Mutations in a minibinder against an HMA domain-containing protein

Target, an HMA domain-containing protein from a Bacillota bacterium: MDKLIDYTLTKVETLNRGKEEITITNKDDKTILTITKMLTCTGCDMEVEGIEKDEDNYNVYIKLIKPCENKMNLQVITYKEVTLEIDNENLDKDYKFNIIWK

Starting minibinder: GKFEEFLYELALLARKKGAKILSVEFDKNGNLNIELEDKNGDYVPIIVRKKNLKYSPKEIVAEIEEALQ

Predicted complex (target, then binder):
Amino acid sequence: MDKLIDYTLTKVETLNRGKEEITITNKDDKTILTITKMLTCTGCDMEVEGIEKDEDNYNVYIKLIKPCENKMNLQVITYKEVTLEIDNENLDKDYKFNIIWK
Amino acid sequence: GKFEEFLYELALLARKKGAKILSVEFDKNGNLNIELEDKNGDYVPIIVRKKNLKYSPKEIVAEIEEALQ
């Protein structure tokens, strides 16, 4: 049975420049995960839904939001960055992160 | 007119955000193509599809503002 992992969403930022990437930074007591996604319209978005642990796999579920068909949306490229912090006490020594786009 | 009102609202937004308006023109399909340079100097091309031109200038510029840093 998968276990829900506590995390803190410490940064949510949208920029007109960037690149899609995932970075992992380990610090003394925390692990920092930064996820950047290219969005192609003003009504497009992404939201972190949660992290579930399956053995040493930490699955980060991210929902992709599409624009509402009944509302205006403009074609423009943006990059949305989210930063997650996870206390190292919640991570196994050989952890592996997987990003699950929904 | 409506296009003049749009240009006025876009200029106000550009000044508010420290952006520069590089171009504003309709393409052959009737879409409004806008090219901005944001406060950081990054190129921001925006397309307002013809179907969205039914919205007011203020509404369109508000949506553009959401796309700018």
């Amino acid at each position: 049975m998968d276990k829900l992992i506590d995390y803190t969403l410490t940064k949510v930022e949208t920029l007109n420049r960037g690149k899609e990437e995932i970075t992992i930074t380990n610090k003394d007591d925390k692990t920092i995960l930064t996820i950047t996604k290219m969005l192609t319209c003003t009504g497009c978005d992404m939201e972190v839904e949660g992290i579930e642990k399956d053995e040493d796999n930490y699955n980060v579920y991210i929902k992709l939001i599409k624009p509402c068909e009944n509302k205006m949306n403009l074609q423009v490229i943006t990059y949305k960055e989210v930063t997650l912090e996870i206390d190292n006490e919640n991570l196994d020594k050989d952890y592996k992160f997987n990003i699950i786009w929904k | 007119g409506k296009f003049e009102e749009f240009l006025y609202e876009l200029a106000l937004l550009a000044r508010k955000k420290g952006a520069k308006i590089l171009s504003v023109e309709f393409d052959k399909n009737g879409n409004l193509n806008i090219e901005l340079e944001d406060k950081n100097g990054d190129y921001v091309p925006i397309i307002v599809r013809k179907k969205n031109l039914k919205y007011s200038p203020k509404e369109i510029v508000a949506e553009i503002e959401e796309a700018l840093q």

All structures and outcomes here were computed rather than measured, and real binding may differ.

Round 1. The E66->K variant was predicted to bind the target better. On the binder's third helix, E66 had made no consistent contact, while lysine just grazed target T42. The backbone of binder Q69 lost a hydrogen bond to target N16. These contacts did not explain the gain, though the charge reversal may have contributed. The variant became the parent.

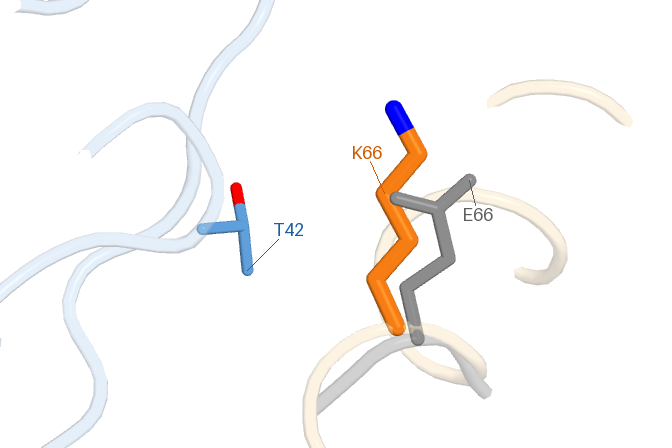
E66->K beside target T42, with the old side chain in gray, the new one in orange and target residues in blue. In every panel, a dashed line is a polar contact in that particular model; the text follows the consensus of the predictions, so the two can differ.

Round 2. Scored N52->D. Predicted verdict: a large gain. In the binder's second helix, aspartate lay against target M72 and hydrogen-bonded to the N73 backbone, just as asparagine had. A charged carboxylate may accept that bond more strongly than a neutral amide. Elsewhere, binder Q69 recovered its backbone hydrogen bond to target N16 and added one to the N16 backbone. D52 joined K66 in the parent.

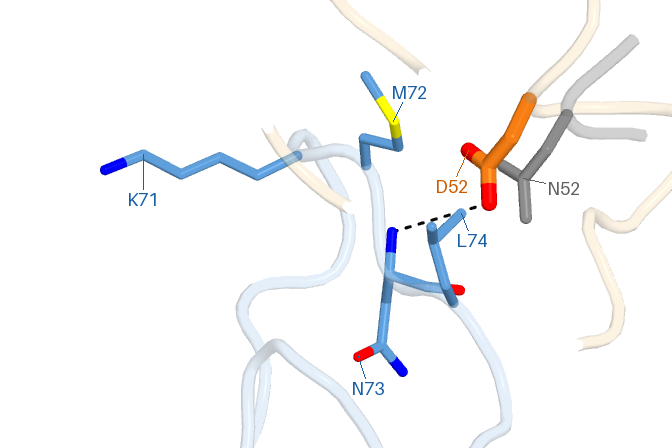
N52->D with target K71, M72, N73 and L74.

Round 3. For binding to the target, A67->T was predicted to be detrimental. This third-helix position kept its backbone hydrogen bond to target N16 and its contact with V76. However, binder D38 lost contact with N16, and Q69 lost both hydrogen bonds to it. The larger, branched threonine may have nudged the end of the helix out of place. A67 stayed.

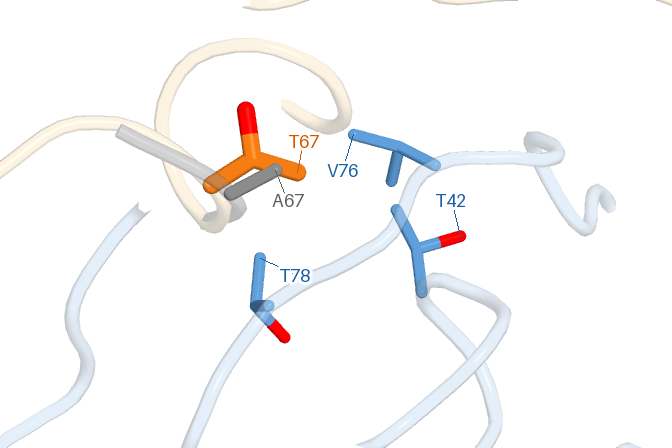
A67->T with target T42, V76 and T78.

Round 4. Judged against the parent, the V44->N variant's modelled hold on the target was much looser. Valine, on the binder's third strand, had rested against target N16, which asparagine hardly reached. Binder D38 also lost its N16 contact and Q69 its bond to the N16 backbone, while R49 traded contact with target Q75 for a hydrogen bond to the N73 backbone. A nonpolar side chain seemed necessary to seat N16, and V44 was retained.

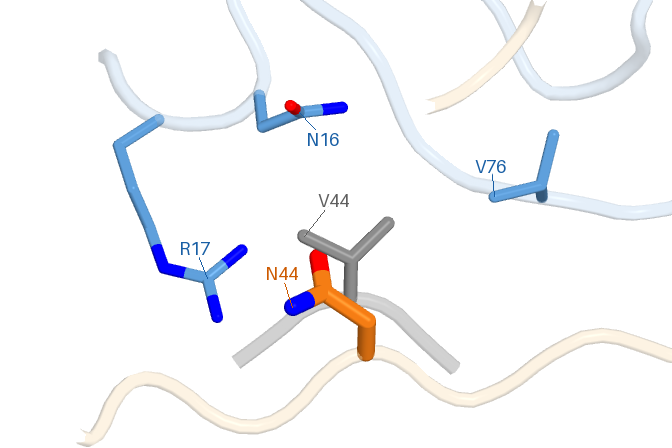
V44->N with target N16, R17 and V76.

Round 5. The V48->I variant was expected to bind about as well as the parent. Both side chains, on the binder's third strand, sat against target L74. There was apparently room for another carbon but no reward for it, so the mutation was not carried forward.

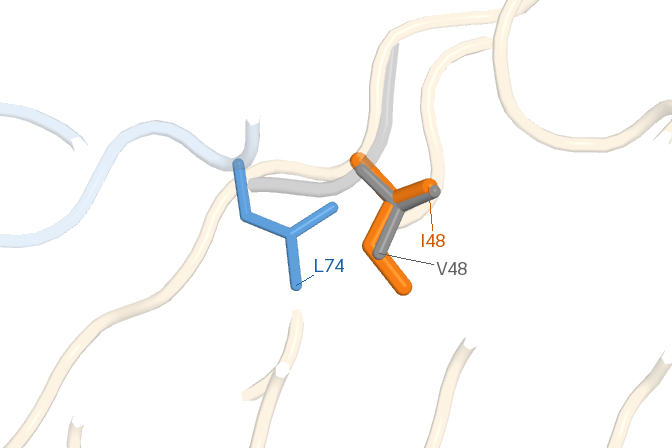
V48->I beside target L74.

Round 6. Scored I64->L. Computed verdict: neutral. From the binder's third helix, leucine met target L74 as isoleucine had. The two are equally large and hydrophobic, and the position of the branch appeared unimportant. The parent kept I64.

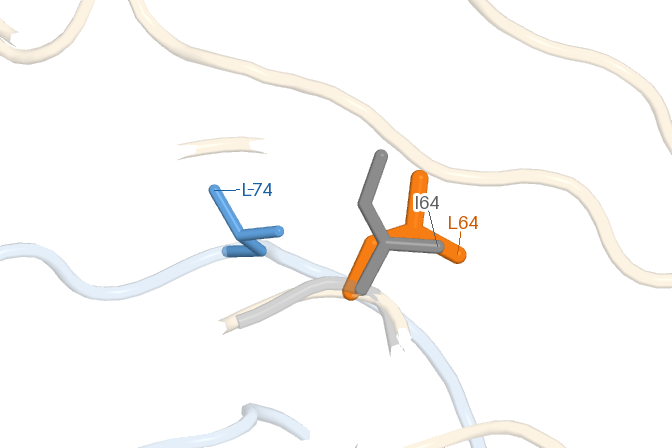
I64->L beside target L74.

Round 7. For predicted binding, R49->K was neutral. In the loop after the binder's third strand, either long, positive side chain lay along target Q75, suggesting that arginine's guanidinium group added nothing special. The parent was unchanged.

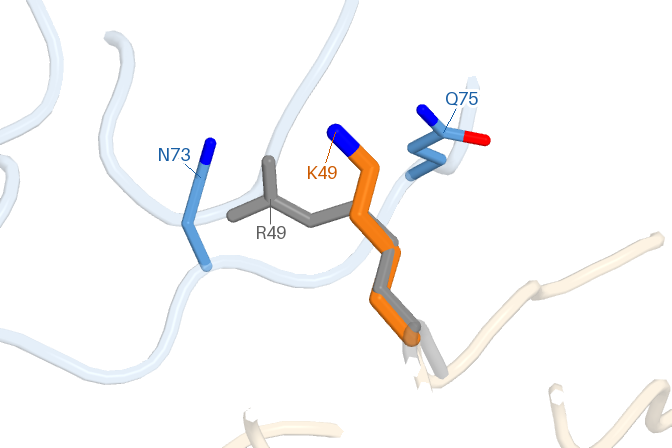
R49->K with target N73 and Q75.

Round 8. Against the parent, the K51->H variant's predicted hold was neither firmer nor looser. Lysine, in the binder's second helix, had only brushed target E69 and K71, and histidine made no lasting contact. Those glancing contacts probably counted for little. K51 remained.

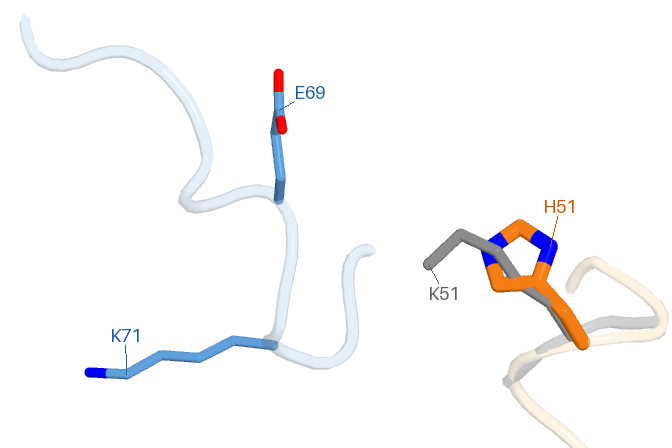
K51->H with target E69 and K71.

Round 9. The I64->Y variant was predicted to bind worse. Close contact with target L74 dwindled to a light touch, and target N16 lost contact with binder D38 while gaining some with Q69. Since leucine had been tolerated here, the likely problem was fitting a bulky ring with a polar tip into a space suited to aliphatic side chains. The mutation was dropped.

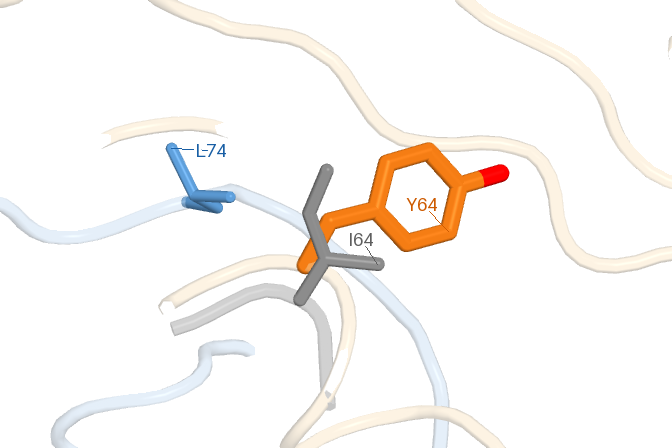
I64->Y beside target L74.

Round 10. Scored Q69->F. Predicted verdict: a large loss. The binder's terminal glutamine had leaned on target L15 and made two hydrogen bonds with N16, whereas phenylalanine found no stable contact. Binder D38 and V44 also came away from N16, and I46 from target V76, although R49 gained a bond to the N73 backbone. Glutamine's amide, which a phenyl ring cannot mimic, seemed to anchor this whole end of the interface. Q69 was kept.

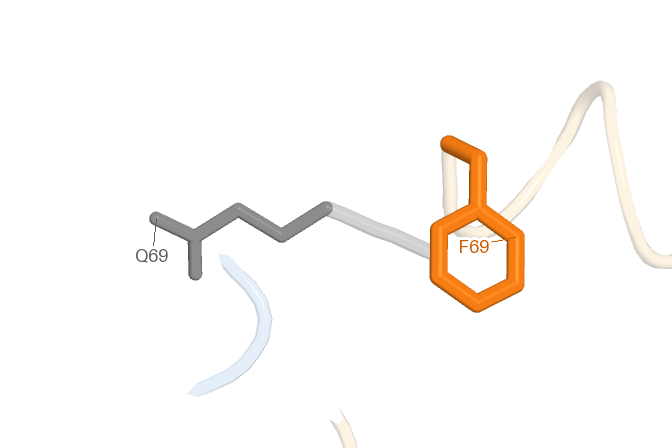
Q69->F, with the old binder laid onto the new pose and no target residue close enough to be drawn.

Round 11. For binding to the target, D38->N was predicted to be beneficial. On the binder's second strand, aspartate had simply rested against target N16. Asparagine hydrogen-bonded to it, and binder Q69 also settled against N16. An amide can donate as well as accept hydrogen bonds, which may have made it the better partner for another asparagine. N38 entered the parent alongside D52 and K66.

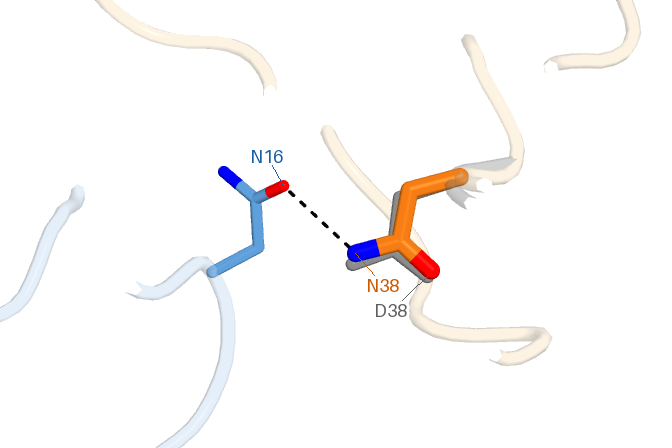
D38->N beside target N16.

Round 12. Compared with the new parent, the Y55->L variant's modelled grip was looser. Tyrosine, in the loop after the binder's second helix, had both touched target M72 and hydrogen-bonded to its backbone. Leucine, lacking a hydroxyl, kept only the touch, and binder D52 lost its bond to the target N73 backbone. Hydrophobic contact alone appeared insufficient to secure this target loop, and Y55 stayed.

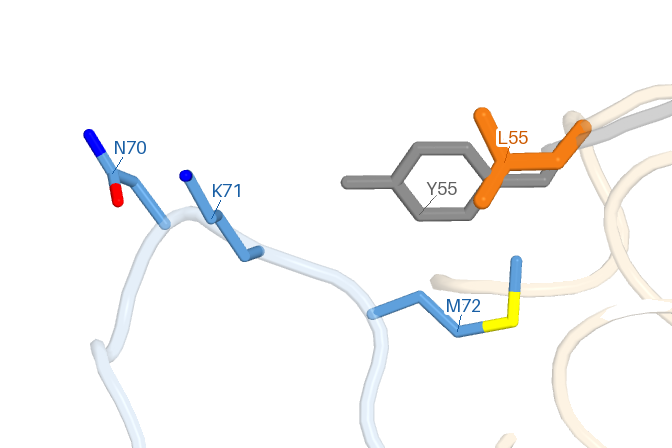
Y55->L with target N70, K71 and M72.

Round 13. The V44->L variant was expected to bind about equally well. Leucine preserved the contact with target N16 and also reached V76, without a clear benefit. Together with round 4, this suggested that nonpolar character mattered more here than exact size. V44 was left in place.

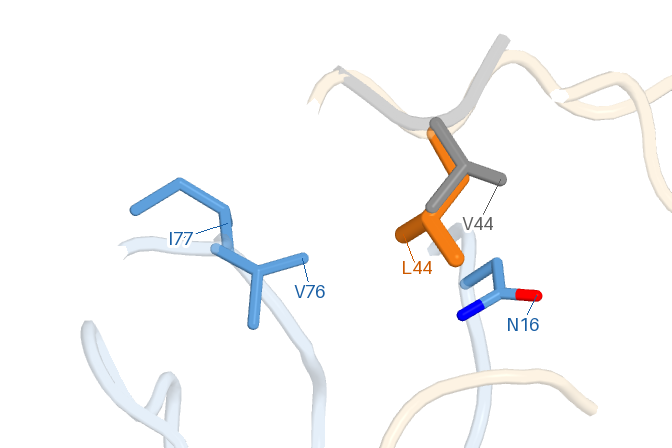
V44->L with target N16, V76 and I77.

Round 14. Scored I64->L again, now in the parent carrying N38. Computed verdict: neutral. As in round 6, leucine took over isoleucine's contact with target L74, so the two seemed interchangeable in either background. It was not adopted.

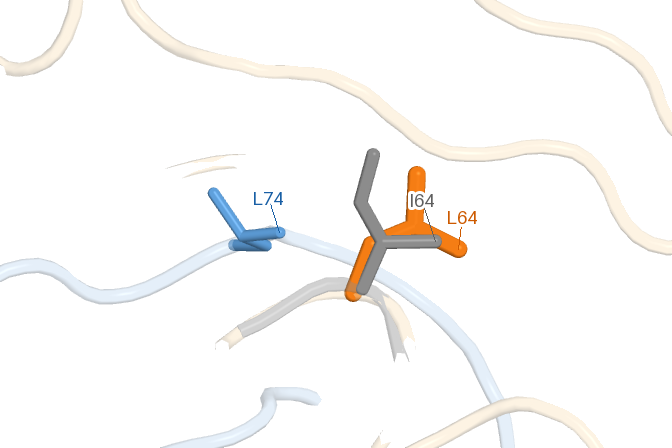
I64->L in the N38 background, beside target L74.

Round 15. In the prediction, R49->N was neutral for binding. The shorter, uncharged asparagine gave up close contact with target Q75 and only skimmed it and N73. With lysine also tolerated, neither length nor charge appeared essential at this binder position. R49 remained.

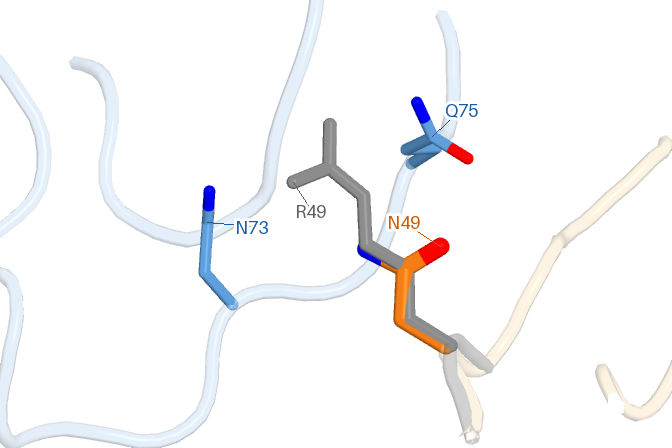
R49->N with target N73 and Q75.

Round 16. Relative to the parent, the D42->N variant's predicted hold was about the same. Both residues, on the binder's third strand, lay against target R17. The starting design's salt bridge between D42 and R17 was already absent in this parent, which may be why removing the charge cost nothing evident. The parent stood.

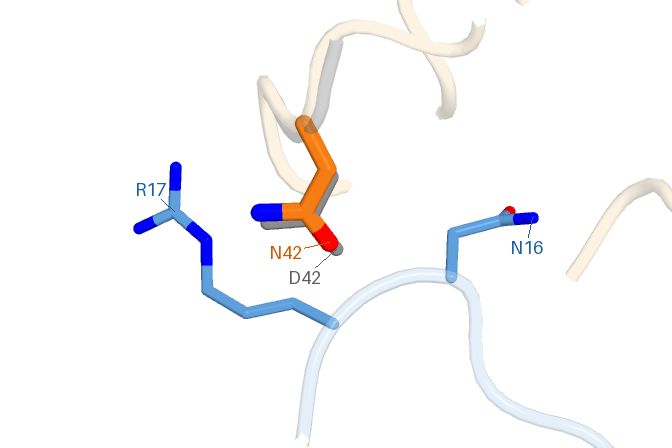
D42->N with target N16 and R17.

The best design carried D38->N + N52->D + E66->K and was predicted to bind far better than the start, with a confidently modelled interface.

Final minibinder: GKFEEFLYELALLARKKGAKILSVEFDKNGNLNIELENKNGDYVPIIVRKKDLKYSPKEIVAEIEKALQ

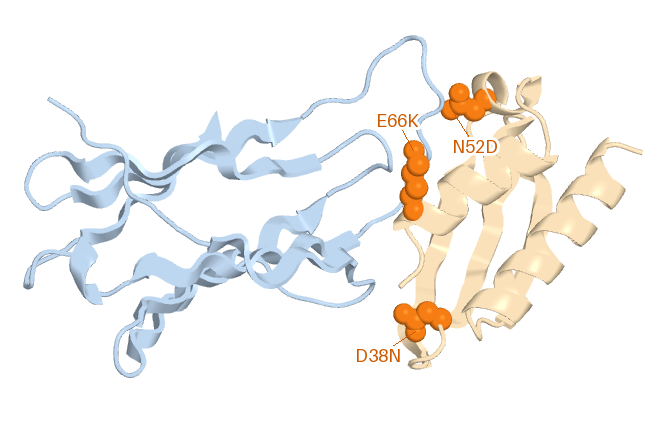
The whole final complex, with the target in pale blue, the binder in pale orange and the side chains that differ from the start as orange spheres.

The predictions favored a binder that held two stretches of this target, L15 to R17 and M72 to V76. Around target N16, they preferred amides at binder positions 38 and 69, valine or leucine at 44, and a small alanine at 67, whose backbone bonded to N16. Along the other stretch, they favored aspartate at binder position 52 and tyrosine at 55, each bonding to the target backbone, and aliphatic side chains against target L74: valine or isoleucine at 48, isoleucine or leucine at 64. Lysine was preferred to glutamate at 66, for unclear reasons.

Binder I47 paired backbone to backbone with target Q75, I46 covered L74 and V76, I60 met M72, and E63 hydrogen-bonded to T42, but none of these was varied. Binder positions 42, 49 and 51 tolerated the substitutions tried. The predictions argued against asparagine at 44 and phenylalanine at 69 most strongly, and also against threonine at 67, tyrosine at 64 and leucine at 55. All but the last disturbed contacts with target N16.